Researcher: The target is archaeal Ribonuclease P: MPRSRSKKNRRKQRAHAHSAHLSSLLLDSSMPMAVRHNAARHLRKVSMRHRISLISSINHAICRNCQSALIPGKSSRVRIRSGIRCTTCLNCGHVRRFGSQSKSGGGYDF

The starting nanobody, numbered sequentially along its chain, is: QVQLQESGGGLVQPGGSLRLSCAASGFTVSNYIMGWFRQAPGKEREFVAASFSRGGSTNYADSVKGRFTISTDNAKNTVYLQMNSLNSGDTAVYYCAAGGVIFGGGAREEYYVYWGQGTQVTVSS

Backbone model:
Amino acid sequence: MPRSRSKKNRRKQRAHAHSAHLSSLLLDSSMPMAVRHNAARHLRKVSMRHRISLISSINHAICRNCQSALIPGKSSRVRIRSGIRCTTCLNCGHVRRFGSQSKSGGGYDF
Amino acid sequence: QVQLQESGGGLVQPGGSLRLSCAASGFTVSNYIMGWFRQAPGKEREFVAASFSRGGSTNYADSVKGRFTISTDNAKNTVYLQMNSLNSGDTAVYYCAAGGVIFGGGAREEYYVYWGQGTQVTVSS
């Protein structure tokens, strides 16, 4: 391994790789829902432990109450009311309302 | 084991074209942000292009817009960088990288968690 990697805090780099893997499972529609729910819960845990910021699309896919994956049409219901997006977790019933979204800067964000 | 293997680098004349390939194993490219970075001698590594094939999104550094095109072949689990109208400022080692969707498709290399070994591109007359 290059010596520059030892200067970059290997523990945080492993957390980043783990978070990338968990997010890939959460997004993968070929995975059983049990795997996707577990990925959501673990992703929230790893994110909080290592202070990794979640982009809004991932953050909106994890229930704040029960940490289940929020997949529209499968584990969540999405409704638009007066321009406000309301997402209901079908596992626990928690409702989260999303107002306006901040636009990402510069064209580097997706 | 995760691997990214770049190929297609070489010597090319100014105004020429080159296509870089990046074969991925150990993960599915369509579930990651795939990017290209480059490093010229004596310079910091810089962002070139990124794509998220599931979202149909691409992002390019201003210095390469209109000249470079990133694309993916999900069946081959491979990412490409088509480079046209090359000039001496494009001489660098080019690296393929994969980033978690959690980080977005930003130009910041700390968002990319898997890296290839690089392939040299040299533009000279």
């Amino acid at each position: 391994m290059p010596r520059s990697r030892s200067k970059k805090n290997r523990r945080k780099q492993r957390a980043h790789a783990h978070s990338a893997h968990l997010s890939s499972l959460l997004l993968d529609s070929s995975m059983p829902m049990a795997v996707r729910h577990n990925a959501a819960r673990h992703l929230r845990k790893v994110s909080m432990r290592h202070r990794i910021s979640l982009i809004s699309s991932i953050n909106h896919a994890i229930c704040r109450n029960c940490q289940s994956a929020l997949i529209p049409g499968k584990s969540s219901r999405v409704r638009i009311r007066s321009g406000i997006r309301c997402t209901t977790c079908l596992n626990c019933g928690h409702v989260r309302r999303f107002g306006s979204q901040s636009k990402s800067g510069g064209g580097y964000d997706f | 084991q995760v691997q990214l293997q770049e190929s297609g680098g070489g010597l090319v004349q100014p105004g020429g074209s080159l296509r870089l390939s990046c074969a991925a194993s150990g993960f599915t490219v369509s579930n990651y942000i795939m990017g290209w970075f480059r490093q010229a001698p004596g310079k910091e590594r810089e962002f070139v292009a990124a794509s998220f094939s599931r979202g149909g999104s691409t992002n390019y550094a201003d210095s390469v817009k209109g000249r470079f095109t990133i694309s993916t072949d999900n069946a081959k689990n491979t990412v490409y960088l088509q480079m046209n109208s090359l000039n001496s400022g494009d001489t660098a080692v080019y690296y393929c990288a994969a980033g978690g969707v959690i980080f977005g498709g930003g130009a910041r290399e700390e968002y990319y968690v898997y890296w290839g070994q690089g392939t040299q591109v040299t533009v000279s007359s």

Modeller: Every structure here, and every gain, loss or tie, is a computed estimate rather than a measurement.

Researcher: How does V101W/I102T/F103L in the binder's CDR3 compare with the start?

Modeller: It underperforms badly in silico. Originally, V101 rests against the target's L27 and I58, and F103 against its H16 and I52. Between them, I102 meets target S19, L43 and L54 and pairs its backbone with I55. The candidate cannot be placed reliably. Extra bulk at 101 and polarity at 102 may suit this largely hydrophobic surface poorly, but the mutations cannot be judged separately. The starting design remains the template.

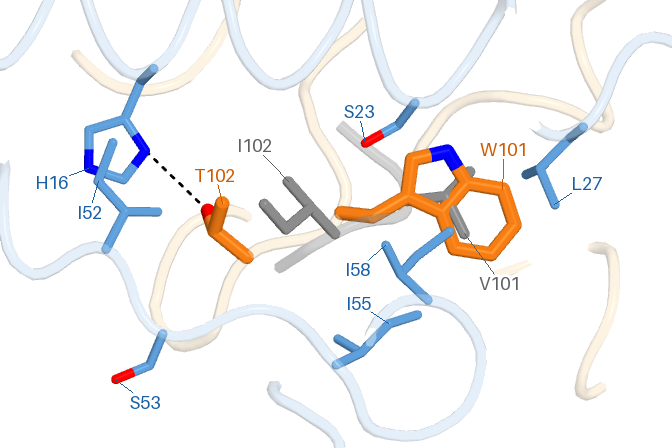
V101W and I102T near target H16, L27, I55 and I58, with old side chains gray, new ones orange and target residues blue. Dashes in these pictures mark polar contacts in a single prediction; some don't hold up in repeat predictions, and the text doesn't count them.

Researcher: What about G104R, also in CDR3?

Modeller: It is superior by the score and becomes the template. The glycine only grazes the target's I55 and F110. Arginine forms a salt bridge and a backbone hydrogen bond with D109, in the target's C-terminal tail. Pairing opposite charges plausibly outweighs the loss of binder I102's contact with target S19.

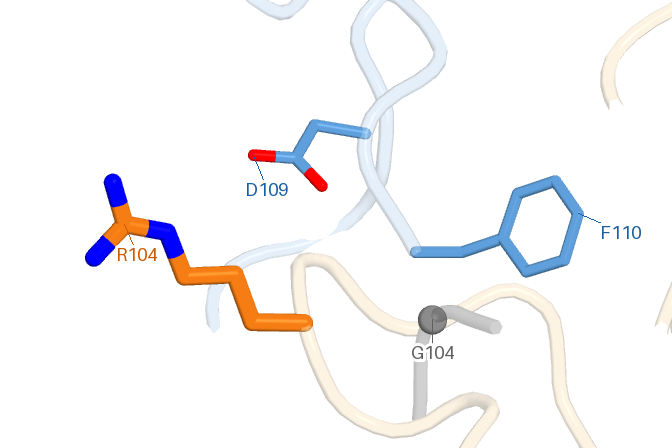
G104R beside target D109 and F110, with the old binder laid onto the new pose.

Researcher: And Y32T/F103H/G105L, spanning CDR1 and CDR3?

Modeller: That candidate is far inferior by the score and is dropped. In the template, Y32 hydrogen-bonds to the target's S24, F103 lies against its S53 and D109 with a backbone bond to S53, and G105 skims its F110. No dependable pose emerges afterwards. Threonine may lack tyrosine's reach, or leucine may crowd the loop, but neither change is isolated.

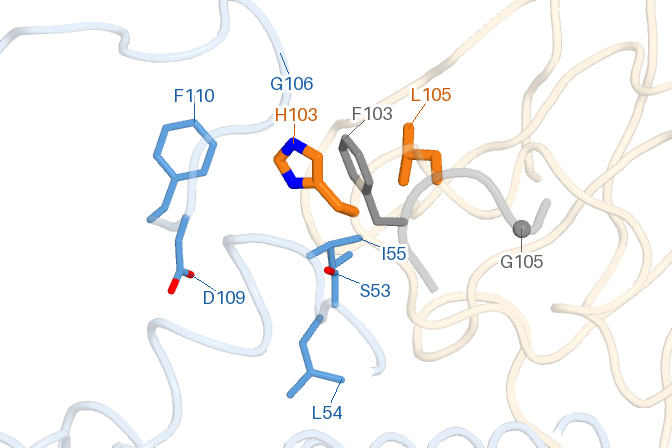
F103H and G105L near target S53, I55, D109 and F110.

Researcher: What happens with I102L/F103S/Y111D in CDR3?

Modeller: It outperforms the template by a wide margin in silico, and all three mutations carry forward. The pose shifts. Where I102 touched the target's H16 and I52, leucine also reaches A15, S19, V46 and S47, apparently nestling between helices. S103 gives up phenylalanine's side-chain contacts but bonds through its backbone to both S53 and I55 of the target loop. D111 only brushes target H16 and I52, whereas tyrosine leaned on H16.

Elsewhere, binder I33 gains target I55, and binder N59 gains Y108 and F110. The R104 salt bridge disappears, as does the packing of binder Y32 against S24 and V113 against A17. Better seating of CDR3 probably compensates, though the credit belongs to the set.

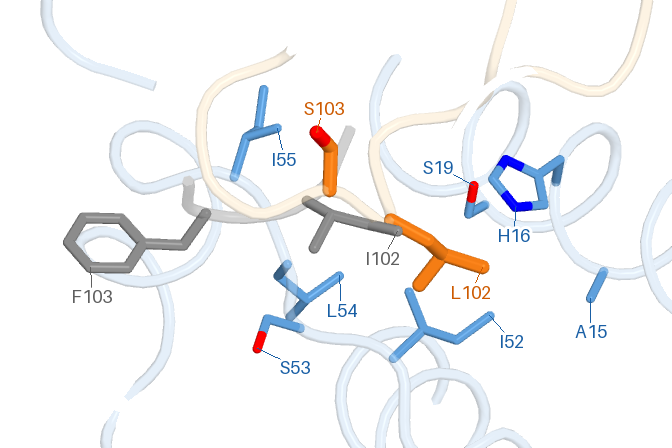
I102L and F103S among target A15, H16, S19, I52, S53 and I55, with the old binder laid onto the new pose.

Researcher: How does V101G in that loop fare?

Modeller: It underperforms heavily in silico, so valine stays. V101 now fits among the target's S19, S23, I55 and I58, and its backbone hydrogen-bonds to S19 and I55. With glycine, the placement becomes uncertain. Removing the side chain probably leaves a hydrophobic gap and loosens the backbone that makes those bonds.

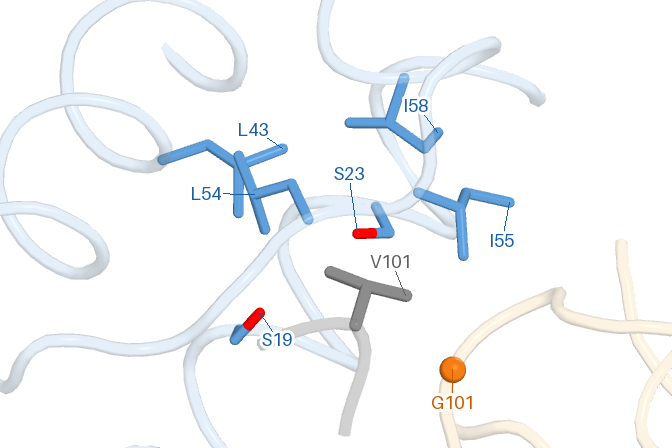
V101G among target S19, S23, I55 and I58.

Researcher: What does Y114Q do, at the end of CDR3?

Modeller: It is inferior by the score, and tyrosine is kept. The ring lies against Q13 on the target's N-terminal helix, while glutamine finds no lasting partner. Binder N59 also loses its packing against target Y108. A broad ring seems to offer the helix a better resting surface than a flexible amide.

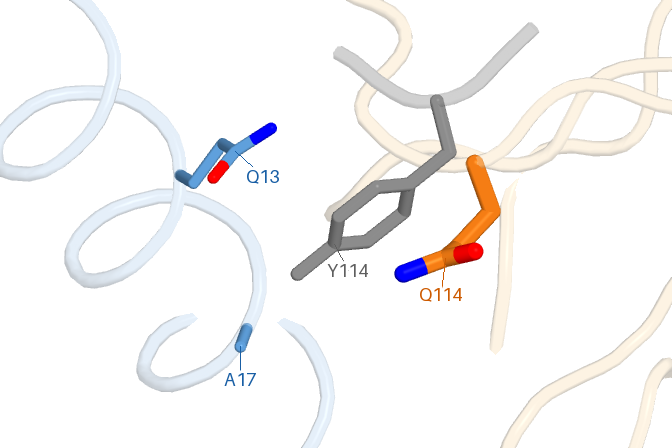
Y114Q near target Q13 and A17.

Researcher: And F52K, over in CDR2?

Modeller: By the score it is greatly inferior, leaving the template unchanged. F52 sits in a hydrophobic cluster with the target's L27, I55, I58 and F110. The lysine candidate has no trustworthy pose, likely because it removes the ring and brings a charge among greasy side chains.

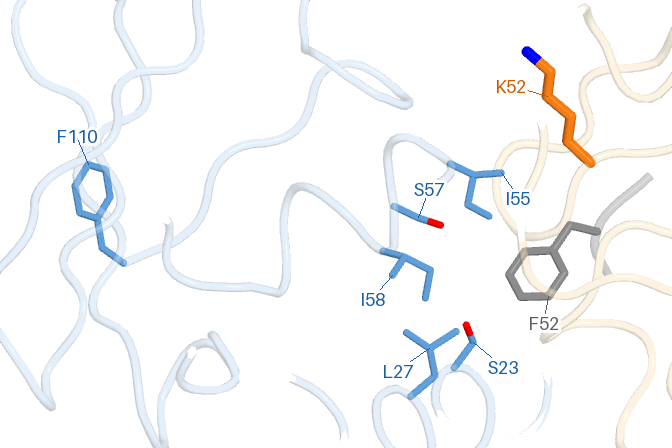
F52K near target L27, I55, I58 and F110.

Researcher: What comes of G100S in CDR3?

Modeller: It underperforms in silico, so glycine stays. G100 makes a backbone hydrogen bond to the target's H16. Serine touches H16 and bonds to both it and S19, and framework F47 picks up target Y108. However, binder V101 loses its bond to S19, L102 its contact with H16, and R54 its bond to the backbone of target L27. Even a small side chain here seems to disturb its neighbours.

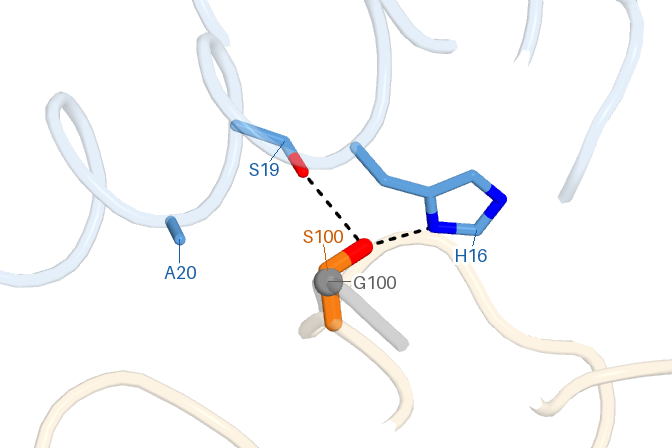
G100S beside target H16, S19 and A20.

Researcher: How about S57T/G100I/E110I, across CDR2 and CDR3?

Modeller: It is much inferior by the score and is set aside. In the template, binder S57 touches the target's F110 and bonds to the backbone of D109. The backbones of binder G100 and E110 bond to target H16 and K12, respectively. The candidate yields no credible arrangement. Crowding at 100 would fit the serine result, but the other mutations may contribute.

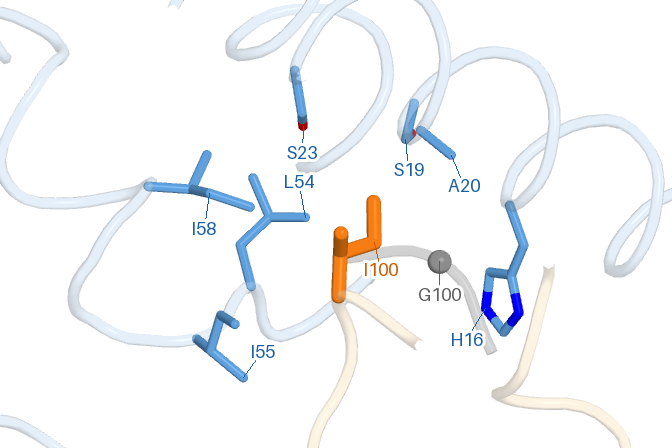
G100I near target H16, S19 and A20.

Researcher: What about L102I/S103F/D111Q, which restores the starting residues at 102 and 103?

Modeller: It underperforms the template in silico and is not adopted. The pose moves, and isoleucine keeps only the target's H16 and I52 from leucine's pocket. F103 leans on H16 without serine's backbone bonds to S53 and I55, and Q111 loses even aspartate's faint contact. CDR1 gains contacts with target S24 and D28, but binder I33 and F52 let go of I55, and N59 of Y108. This supports leucine and serine as a pair, although 111 changes too.

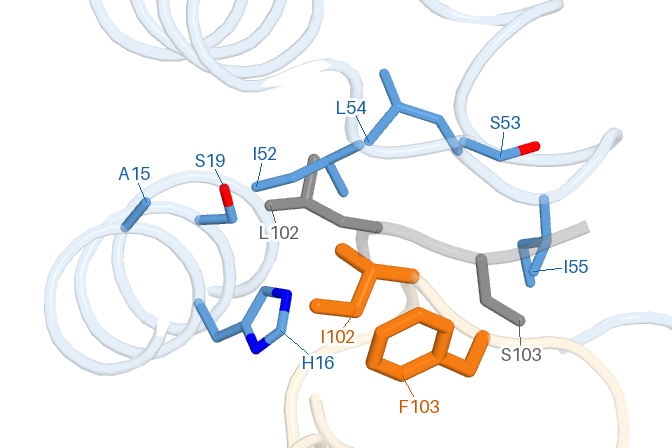
L102I and S103F near target H16, I52, S53 and I55.

Researcher: And S57L/G100N/S103L, in CDR2 and CDR3?

Modeller: In silico it underperforms severely, and the template stands. Each mutation enlarges a small residue that hydrogen-bonds to the target: binder S57 to D109, G100 to H16, and S103 to S53 and I55. The resulting pose is too uncertain to interpret. Crowding is plausible, but cannot be pinned on one position.

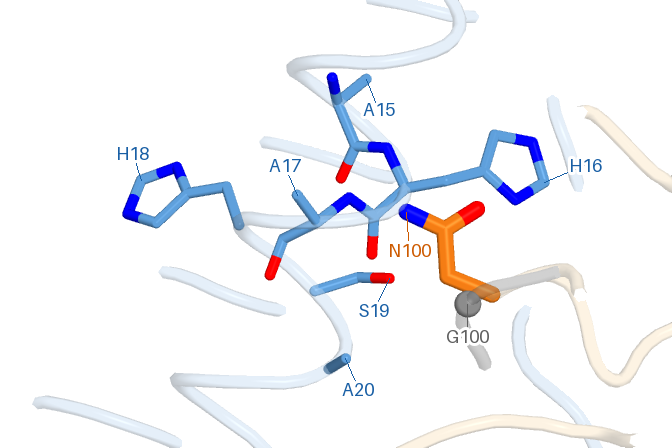
G100N near target H16, S19 and A20, with the variant laid onto the earlier design's pose.

Researcher: What is the effect of V101I in CDR3?

Modeller: It is far inferior by the score, so valine remains. Isoleucine still meets the target's S23, I55 and I58 and adds L54, but loses S19 and valine's backbone bonds. Next door, binder L102 slips off target A15 and V46, and S103 loses its bond to S53. Together with the glycine result, this suggests a closely fitted site where one extra carbon can displace the loop.

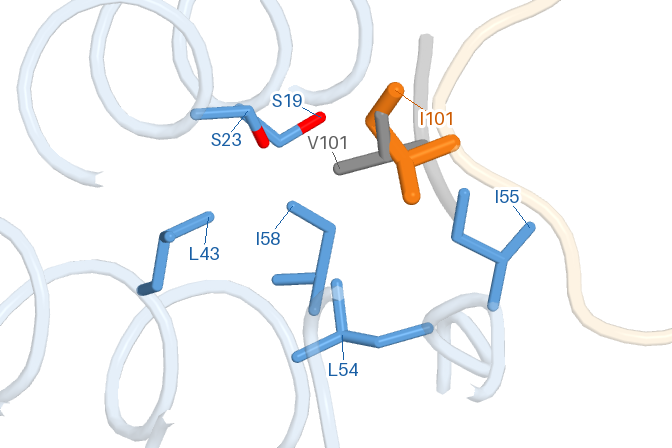
V101I among target S19, S23, L54, I55 and I58.

Researcher: And its neighbour, L102Q?

Modeller: That underperforms by a large margin in silico and is discarded. Leucine fills the space lined by the target's A15, H16, S19, V46, S47 and I52, while the glutamine candidate has no convincing placement. The two are similar in size, so the likely cost is burying a polar amide in a partly hydrophobic pocket.

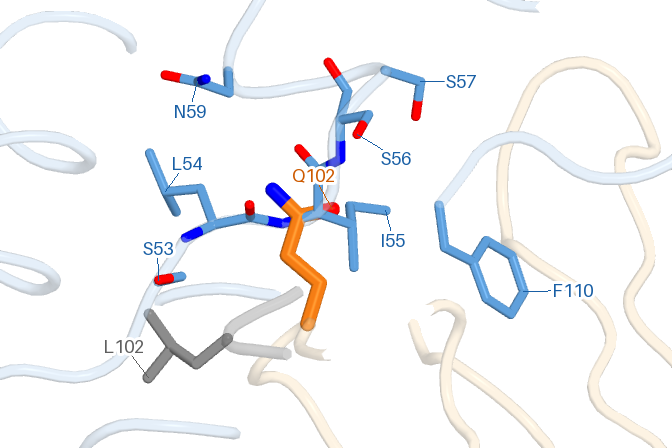
L102Q with target S53, L54, I55 and F110, the variant laid onto the earlier design's pose.

Researcher: How does G106N in the binder's CDR3 do?

Modeller: It outperforms the template in silico and replaces it. Glycine makes only glancing contact with the target's F110. Asparagine settles against that ring and hydrogen-bonds to the backbone of target Y108, including a bond from its own backbone. Binder R54 trades its bond to target L27 for contact with S24. A short amide suits exposed backbone and probably helps hold the tail.

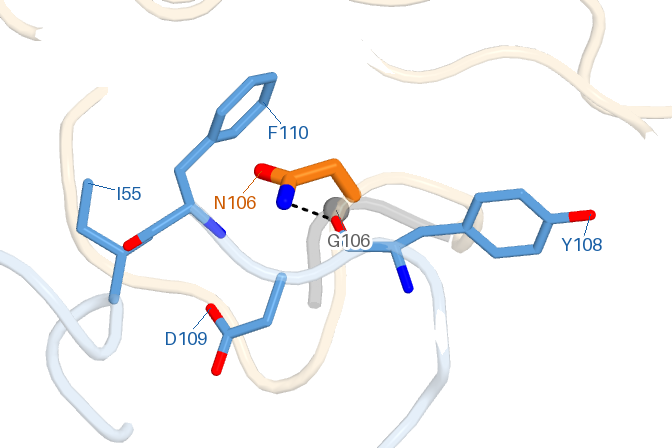
G106N beside target Y108, D109 and F110.

Researcher: What does G100S do on this template?

Modeller: It is again inferior by the score, and glycine is retained. Serine keeps the backbone bond to the target's H16, adds another bond to it, and touches H16 and A20. Yet binder N31 loses target S24, and V101 once more loses its bond to S19. That repeated loss suggests serine's own contacts come at the expense of the next residue's fit.

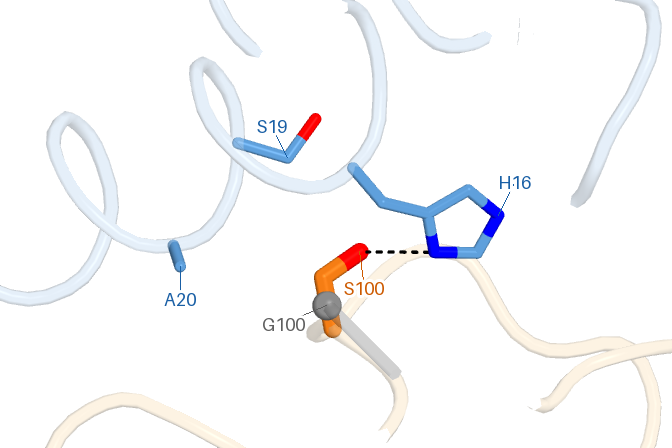
G100S next to target H16, S19 and A20.

Researcher: And G55V in CDR2?

Modeller: It is about level by the score, so the template is unchanged. Glycine has no persistent target contact. Valine reaches the target's F110, while binder N31 loses target S24, and the two effects may cancel.

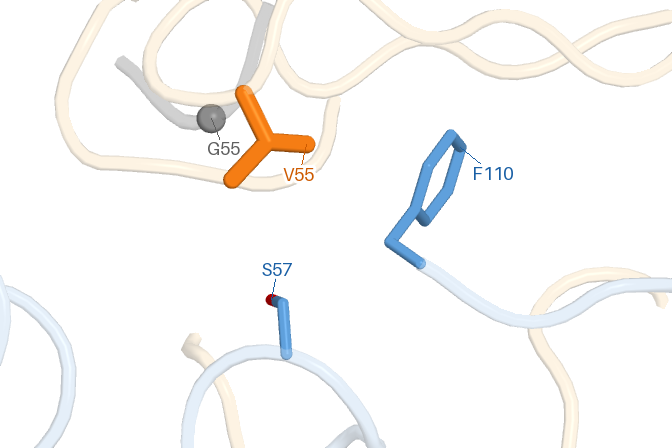
G55V near target S57 and F110.

Researcher: Which design is best overall?

Modeller: The one carrying I102L/F103S/G104R/G106N/Y111D. It is far superior to the start by the score, and its interface is predicted with confidence: QVQLQESGGGLVQPGGSLRLSCAASGFTVSNYIMGWFRQAPGKEREFVAASFSRGGSTNYADSVKGRFTISTDNAKNTVYLQMNSLNSGDTAVYYCAAGGVLSRGNAREEDYVYWGQGTQVTVSS

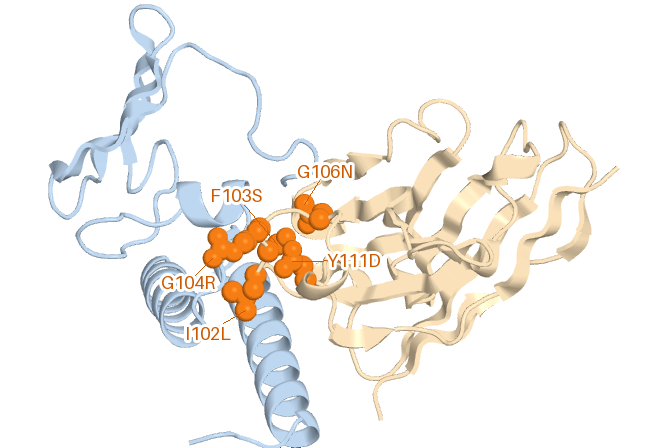
The whole final complex, with the target pale blue, the binder pale orange and side chains that differ from the start as orange spheres.

Researcher: What does this target want from a binder?

Modeller: The predictions favor a closely fitted CDR3 between the target's N-terminal helix and its I52–I55 loop. That means glycine at binder 100, valine at 101 against target I55 and I58, and leucine at 102 reaching toward V46. Serine at 103 bonds to the loop's backbone, though its benefit, like that of D111, is seen only in combination.

They also favor an aromatic at binder 52 against target L27, I55 and F110, and tyrosine at 114 against Q13. The target's tail is held by binder I33 and S57 touching F110, and by the amides N59 and N106 bonding to its backbone. Arginine at 104 helps when introduced, but ends up against target S53, so its salt bridge appears dispensable.

The changes to avoid, by these predictions, are a side chain at 100, a larger or smaller one at 101, a charge at 52, a polar group at 102 and loss of the ring at 114. New contacts seem worthwhile mainly when they leave the core of CDR3 well seated.